Biochemist: The target is a GreA/GreB family elongation factor from Bradyrhizobium, perhaps one domain of it.
Target sequence: MISDTTAWSSAVRLGCEVKFVEIGTSHLRRGRLVLPDETRTANCISVLSPIGTALLGLGPGQSIRWTERGRERSLAVLEVRASGVSPQT
Starting nanobody, the first parent: QVQLVESGGGLVQPRGSLRLSCAASGFISKVVLLSWYRQAPGKEREMVSTIVLSDGFTNYSDSVKGRFTISRDNAKNTVYLHMNSLKPEDTAVYYCNAITASDSPWGQGTQVTVSS

The predicted pose of the binder on its target:
């Protein structure tokens, strides 16, 4: 039986672990979206950072383009994992 | 477990055109994006163009903008690179790369040679 767990974790939000790629590279990247005062471990991404802001609300297979310091950047989301609490029992 | 096969390379005159194909097989539903890269002798492999399969987003390196177009045919699981206004500096082995959540497989490459 196919679990529907991925459906309700499909959009990036605070606390999610996200795997993504910056378009133009072949390097997979991973991070957890956190509040700025929670960036105490490796691979945390502040939701207020440019990349954190760009990731919010995207689902797997979605991409976004933005301008940062006069340069165009873009990324694609590969995987989103909800943090902590699962609705599974 | 995605396999990629490039084709369409060859010898072409300057200002000529070629169309490269990258046929994907295997677990193709896992592919998020496909890219063309190229490597000329003595140079590092460089990105040429990318297409994100779900939303159709495309990106091009500055060296090929306006001359190359990436497109796809979902029915054939194939991505194309349409190359126009070819220059001798476009001579390279062209590689297809796929990115999934877990890996980034490569094809074996196809040679493009633009005579000088």
């Amino acid at each position: 039986m196919i679990s529907d767990t991925t459906a309700w974790s499909s959009a990036v939000r605070l606390g999610c672990e996200v795997k993504f790629v910056e378009i133009g590279t072949s390097h997979l990247r991973r991070g957890r979206l956190v509040l700025p005062d929670e960036t105490r471990t490796a691979n945390c991404i502040s939701v207020l950072s440019p990349i954190g802001t760009a990731l919010l609300g995207l689902g797997p297979g979605q991409s976004i383009r933005w301008t940062e310091r006069g340069r165009e950047r873009s990324l694609a989301v590969l995987e989103v994992r909800a943090s902590g609490v699962s609705p599974q029992t | 477990q995605v396999q990629l096969v490039e084709s369409g390379g060859g010898l072409v005159q300057p200002r000529g055109s070629l169309r490269l194909s990258c046929a994907a097989s295997g677990f193709i539903s896992k592919v998020v994006l496909l890219s063309w890269y190229r490597q000329a002798p003595g140079k590092e492999r460089e990105m040429v163009s990318t297409i994100v399969l779900s939303d159709g987003f495309t990106n091009y390196s500055d060296s090929v903008k306006g001359r190359f177009t990436i497109s796809r045919d979902n029915a054939k699981n194939t991505v194309y690179l349409h190359m126009n206004s070819l220059k001798p500096e476009d001579t390279a082995v062209y590689y297809c790369n796929a990115i999934t959540a877990s890996d980034s497989p490569w094809g074996q490459g196809t040679q493009v040679t633009v005579s000088s």
Structures and outcomes here are all computed: each result is a predicted change in binding, not a measured one. Residues are numbered straight along each chain. The first trial makes three edits: threonine in place of Val52 and lysine in place of Ser54, both in CDR2, and arginine in place of Ile99 in CDR3. How does it fare?

Structural biologist: It is predicted to bind better than the parent, and all three edits carry forward. Ile99 touched the target's Val21, Ser26 and Leu78; Arg99 lies along Leu28 and Leu78. Lys54 keeps contact with the target's Gly61 but loses Ser54's hydrogen bond to that residue's backbone. Thr52 touches Ile23 where Val52 met Ser63. Arginine's long hydrocarbon stretch probably suits the leucines, but the three effects can't be separated.

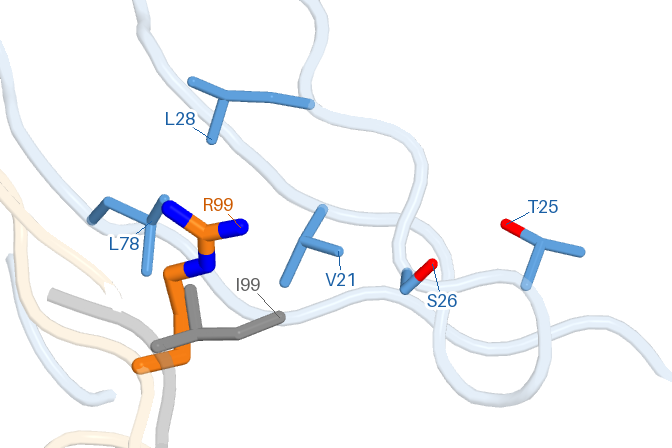
Arginine in place of Ile99 (old side chain gray, new one orange), near the target's Val21, Ser26, Leu28 and Leu78 (blue). Here and below, any dashes link polar atoms that lie close in one sampled model; the text goes by what most predictions agree on, which may be fewer bonds.

Biochemist: Next, isoleucine in place of Asp55 in CDR2, with aspartate in place of Thr100 in CDR3?

Structural biologist: The modelled interface deteriorates badly, so the parent stays. Asp55 had hydrogen-bonded to the target's Ser63, at both its backbone and its side chain, while Thr100 only grazed Leu78. With the edits, the model finds no placement it trusts. Isoleucine's side chain can't form hydrogen bonds, a likely part of the loss, though Asp100 may share the blame.

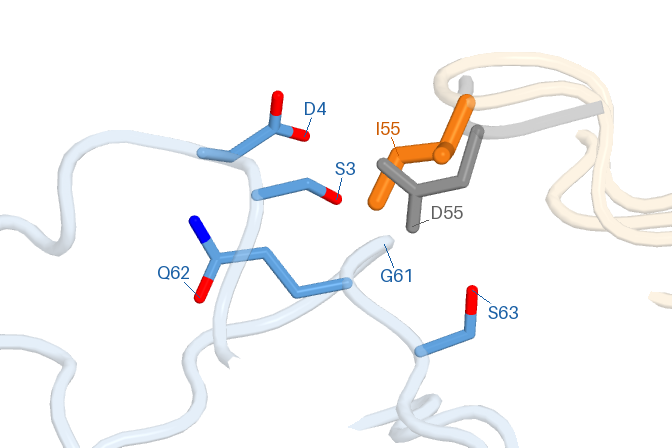
Isoleucine in place of Asp55, near the target's Gly61, Gln62 and Ser63.

Biochemist: Two CDR2 edits now: serine in place of Thr50 and glycine in place of Phe57?

Structural biologist: Predicted binding is essentially unchanged, and the parent is kept. Phe57 had covered the target's Ser63, Ile64 and Arg65; Gly57 holds nothing steadily. Ser50 has only a light touch on Ile23, which Thr50 met more fully. Meanwhile Thr52 gains contact and a hydrogen bond with Ser63, and Leu33 reaches Ile23. Those gains may offset the losses.

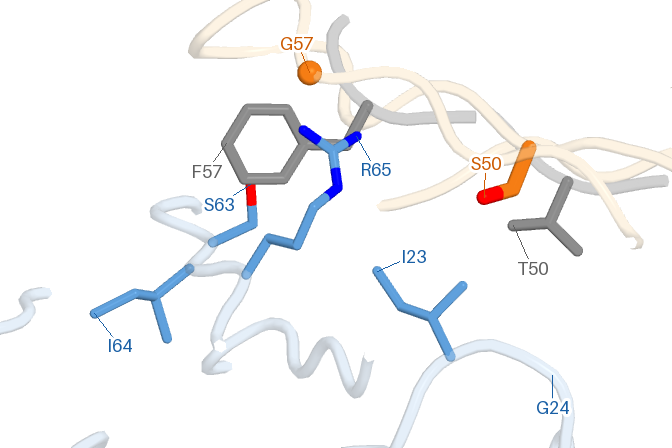
Glycine in place of Phe57 and serine in place of Thr50, near the target's Ile23, Ser63, Ile64 and Arg65.

Biochemist: What about a single edit in CDR1, alanine in place of Val32?

Structural biologist: This one is predicted to bind worse, so Val32 stays. Valine rested on the target's Gly61 and Leu78, while alanine keeps just a faint contact with Leu78. Thr52 also loses its contact with Ile23. The smaller side chain probably leaves Leu78 less well covered.

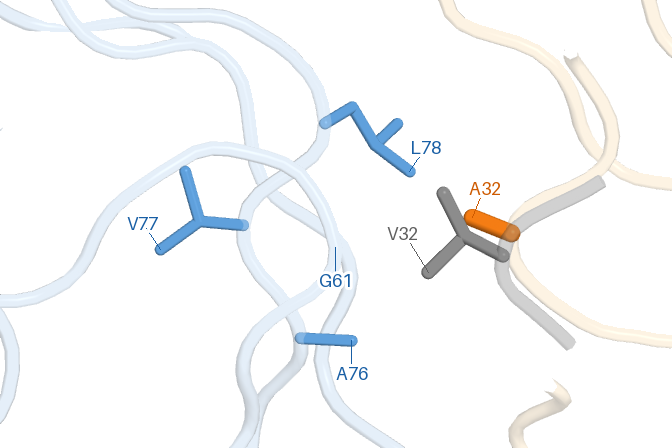
Alanine in place of Val32, near the target's Gly61 and Leu78.

Biochemist: Then threonine in place of Leu33 in CDR1, with glutamine in place of Asp55 and valine in place of Thr58, both in CDR2?

Structural biologist: By the score it is far inferior to the parent, which remains. Leu33 had slight contact with the target's Val21, Ile23 and Ala76, Asp55 hydrogen-bonded to Ser63, and Thr58's backbone hydrogen-bonded to Arg65. None of this survives in a trustworthy pose. Glutamine is polar but lacks aspartate's charge, which may matter; the trial can't say which edit does the damage.

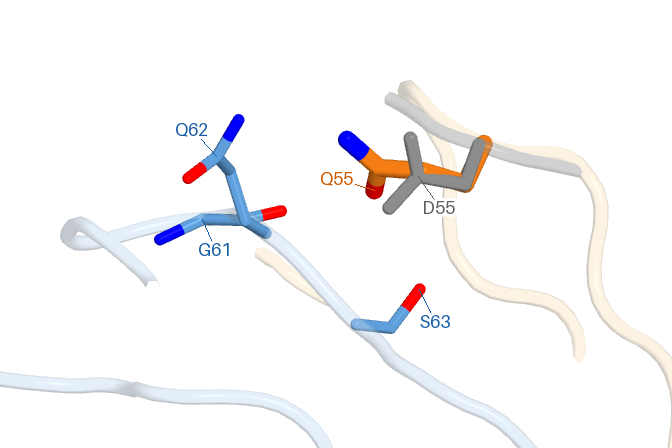
Glutamine in place of Asp55, laid onto the earlier design's pose, near the target's Gly61, Gln62 and Ser63.

Biochemist: How about isoleucine in place of Thr50 in CDR2, together with histidine in place of Arg99 and glutamine in place of Thr100 in CDR3?

Structural biologist: Together they are expected to hurt severely, and the parent stands. Thr50 had sat against the target's Ile23, Arg99 against Leu28 and Leu78, and Thr100 lightly against Leu78. The new model has no dependable pose. Histidine is shorter than arginine and may cover the leucines less well, but any of the three edits could be responsible.

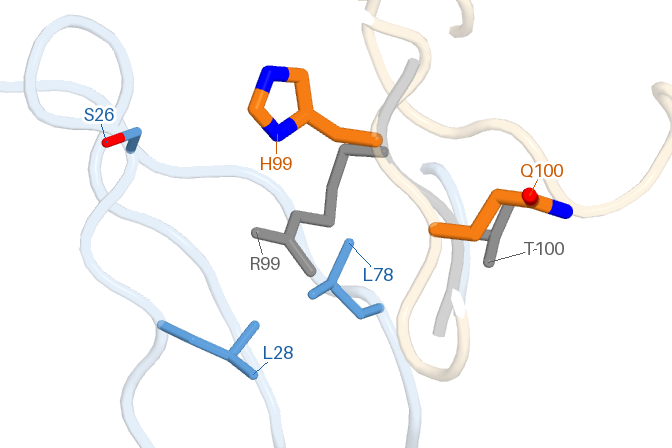
Histidine in place of Arg99 and glutamine in place of Thr100, laid onto the earlier design's pose, near the target's Leu28 and Leu78.

Biochemist: Now leucine in place of Phe57 in CDR2, and glutamate in place of Asp103 in CDR3?

Structural biologist: The modelled interface improves, and both edits join the parent. Leu57 keeps Phe57's contacts with the target's Ser63, Ile64 and Arg65 and adds Ser74. Thr52 trades Ile23 for Ser63, with a hydrogen bond. Residue 103 has no steady contact before or after. A compact greasy side chain seems to fit here, though Glu103's share is unknown.

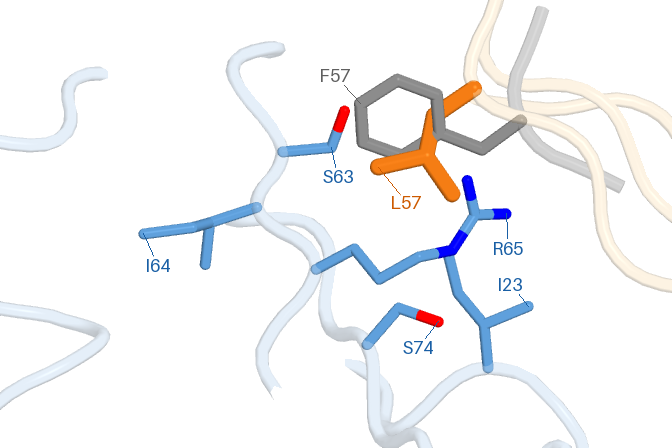
Leucine in place of Phe57, near the target's Ser63, Ile64, Arg65 and Ser74.

Biochemist: And glutamate in place of Leu57, alone?

Structural biologist: Predicted binding is sharply reduced, so Leu57 stays. The nanobody shifts to a different pose, in which Glu57 forms salt bridges with the target's Lys19 and Arg30 and touches Leu28. The old contacts with Ser63, Ile64, Arg65 and Ser74 are gone. A negative charge is probably a poor substitute for leucine beside Ile64, and the new salt bridges don't rescue the score.

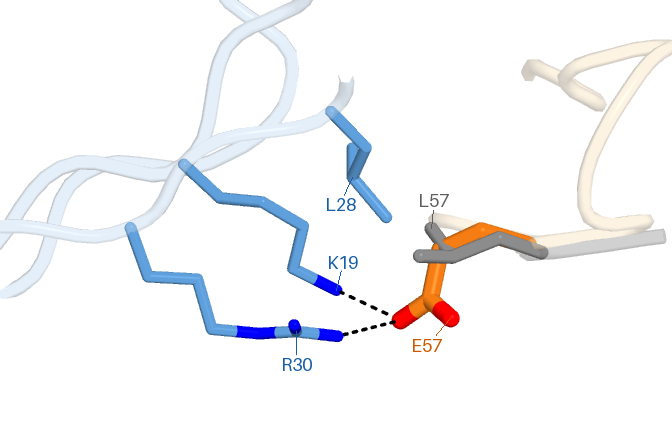
Glutamate in place of Leu57, with the old binder laid onto the new pose, near the target's Lys19, Leu28 and Arg30.

Biochemist: Histidine in place of Val32 in CDR1, paired with isoleucine in place of Thr50 in CDR2?

Structural biologist: The pair is predicted to bind far worse, and the parent is unchanged. Val32 had contacted the target's Gly61 and Leu78, and Thr50 had contacted Ile23; no reliable pose replaces them. Histidine is more polar than valine, which may suit Leu78 poorly. Ile50 could equally be at fault.

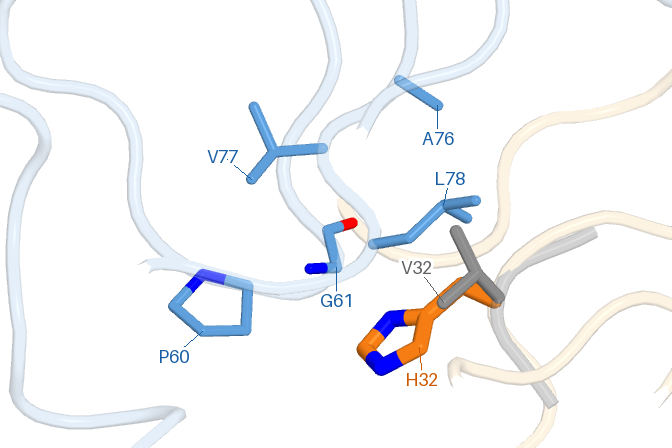
Histidine in place of Val32, laid onto the earlier design's pose, near the target's Gly61 and Leu78.

Biochemist: Three edits next: serine in place of Lys30 in CDR1, with valine in place of Thr52 and isoleucine in place of Leu57 in CDR2?

Structural biologist: A large drop in the score follows, and none is adopted. Val52 still touches the target's Ser63 and adds Ile23, but loses threonine's hydrogen bond to Ser63, since its side chain can't make one. Ile57 only skims Ile23, Ser63 and Arg65, a much thinner contact than Leu57 had. Residue 30 touches nothing steadily either way. The individual shares remain unresolved.

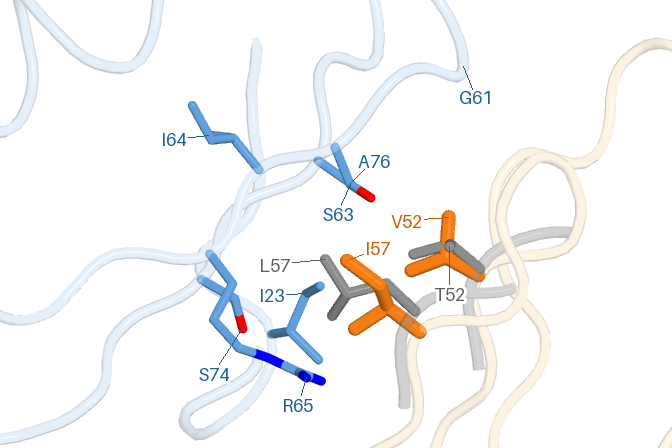
Isoleucine in place of Leu57 and valine in place of Thr52, near the target's Ile23, Ser63, Ile64, Arg65 and Ser74.

Biochemist: Serine in place of Lys30 again, now with threonine in place of Lys54 and tyrosine in place of Asn59, both in CDR2?

Structural biologist: That set is far inferior by the score, and the parent holds. Lys54 had rested on the target's Gly61 and Gln62; Thr54 instead hydrogen-bonds to Gly61's backbone. Asn59 had touched Ile23 and hydrogen-bonded to Ser74, whereas Tyr59 touches Ile23 and Gly24 without that bond. The bulkier tyrosine may fit badly, but the edits aren't separable.

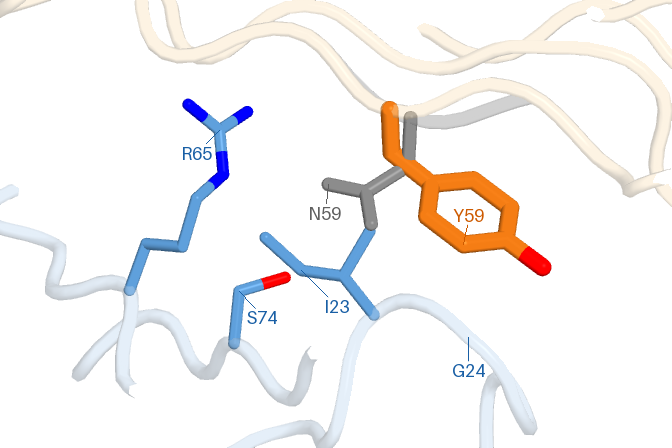
Tyrosine in place of Asn59, near the target's Ile23, Gly24 and Ser74.

Biochemist: Two aromatics, then: tryptophan in place of Val32 in CDR1 and phenylalanine in place of Asn59 in CDR2?

Structural biologist: Expect this to hurt, and by a wide margin; the parent stays. Yet Trp32 gains contact with the target's Pro60, keeps Gly61 and Leu78, and hydrogen-bonds to Leu78's backbone. Phe59 touches Ile23, Arg65 and Ser74. Elsewhere, Tyr37 loses its hydrogen bond to Ser26, and Thr52 loses Ser63. Perhaps the added bulk disturbs these neighbours, but the contacts alone don't explain so large a fall.

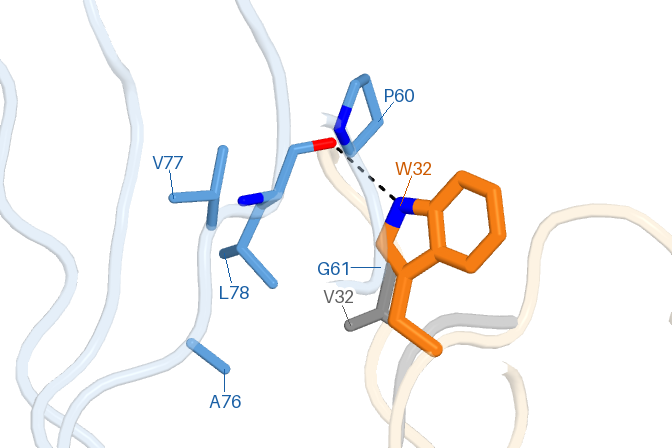
Tryptophan in place of Val32, near the target's Pro60, Gly61 and Leu78.

Biochemist: What of phenylalanine in place of Leu33 in CDR1, serine in place of Asp55 in CDR2 and alanine in place of Arg99 in CDR3?

Structural biologist: The interface prediction collapses, and the parent is retained. Leu33 had lightly touched the target's Val21, Ile23 and Ala76; Asp55 had contacted Gln62 and hydrogen-bonded to Ser63; Arg99 had covered Leu78. No confident arrangement remains. Alanine is too small to reach as arginine does, and serine lacks aspartate's charge, so either could contribute, as could Phe33.

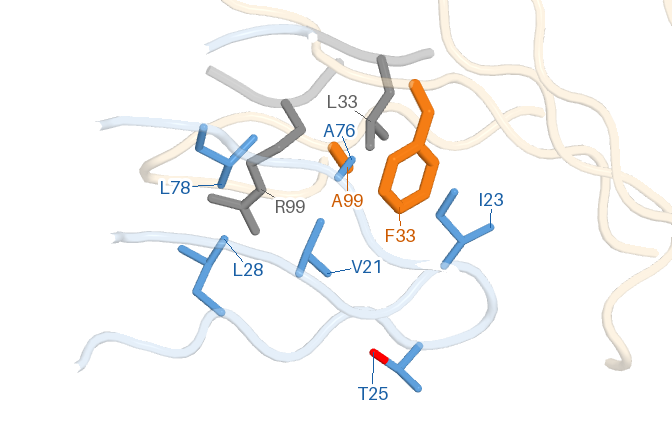
Phenylalanine in place of Leu33 and alanine in place of Arg99, near the target's Val21, Ile23, Ala76 and Leu78.

Biochemist: Isoleucine in place of Leu34, also in CDR1, as the only edit?

Structural biologist: It is predicted to bind better, and Ile34 enters the parent. Neither leucine nor isoleucine has a steady contact with the target here, so the contacts don't explain the gain.

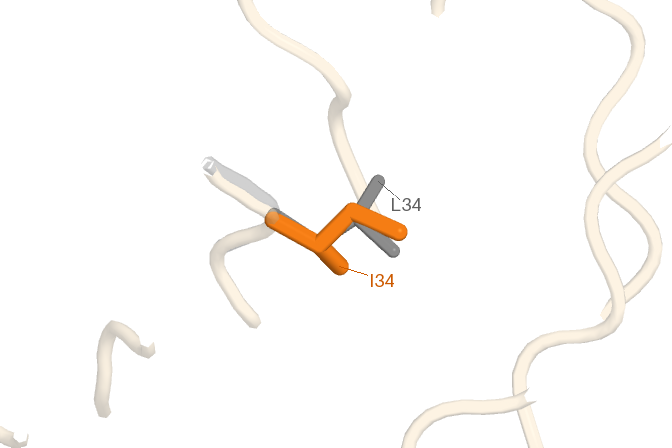
Isoleucine in place of Leu34, with no target residue close enough to be drawn.

Biochemist: Tryptophan twice: in place of Leu57 in CDR2 and in place of Ala101 in CDR3?

Structural biologist: Predicted binding is much reduced, so neither is kept. Leu57 had covered the target's Ser63, Ile64, Arg65 and Ser74. Ala101 had touched Leu78, and its backbone had hydrogen-bonded to Lys19. The model offers no pose to rely on. Tryptophan is far larger than either residue it replaces, so crowding is plausible at one site or both.

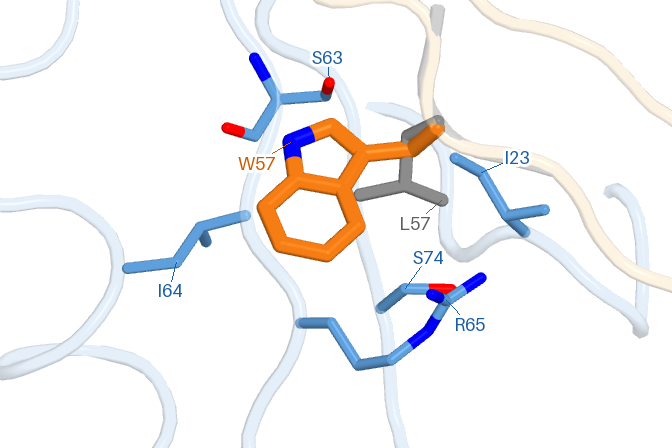
Tryptophan in place of Leu57, laid onto the earlier design's pose, near the target's Ser63, Ile64, Arg65 and Ser74.

Biochemist: And glycine in place of Asn59 in CDR2, by itself?

Structural biologist: The edited design is predicted to bind worse, and Asn59 remains. Asparagine had rested on the target's Ile23; glycine, with no side chain to offer, has only marginal contact with Ile23 and Gly24. Thr52 also loses its contact and hydrogen bond with Ser63, and Lys54 loses Gly61. New contacts from Leu33, Ser35 and Met47 don't make up for it.

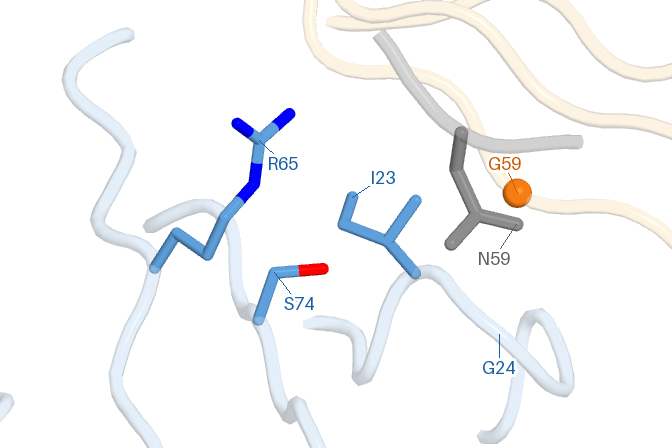
Glycine in place of Asn59, near the target's Ile23, Gly24 and Ser74.

Biochemist: Which design finishes best?

Structural biologist: The parent with Ile34, Thr52, Lys54, Leu57, Arg99 and Glu103. It is predicted to bind far better than the starting nanobody.
Final design: QVQLVESGGGLVQPRGSLRLSCAASGFISKVVLISWYRQAPGKEREMVSTITLKDGLTNYSDSVKGRFTISRDNAKNTVYLHMNSLKPEDTAVYYCNARTASESPWGQGTQVTVSS

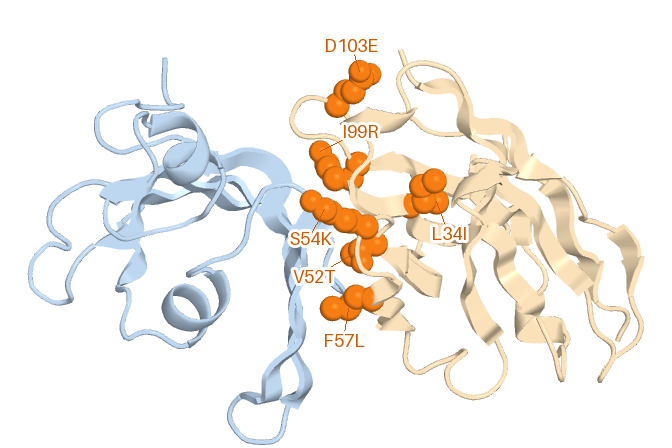
The whole final complex, with the target pale blue, the binder pale orange and the side chains that differ from the start as orange spheres.

Biochemist: So what does this target want from a binder?

Structural biologist: The predictions favor a compact, greasy side chain at 57, against the target's Ser63, Ile64, Arg65 and Ser74. Leucine does best; glutamate alone fails badly, and isoleucine and tryptophan appear only in losing combinations. Glycine there, alongside Ser50, roughly matched the phenylalanine parent, so bulk at 57 isn't strictly essential.

At 32, valine is favored against Gly61 and Leu78: alanine alone is worse, and histidine and tryptophan sit in failed sets. At 59, asparagine is favored against Ile23: glycine alone is worse, and the aromatics fail in company.

Keeping Asp55 looks prudent for its hydrogen bonds to Ser63, as every set replacing it falls far behind. The same holds, with the same doubt, for a long arginine at 99 over Leu78. Threonine at 52 can hydrogen-bond to Ser63, and lysine at 54 covers Gly61 and Gln62, though neither was tested alone. At 50, a small polar residue near Ile23 is the safer choice, since both sets with isoleucine fail.

What to avoid, then, is a negative charge at 57, a loss of side chain at 32 or 59, and, more tentatively, large aromatics at 32, 57 or 59. Ile34 is a reminder that a residue with no steady contact can still shift the prediction.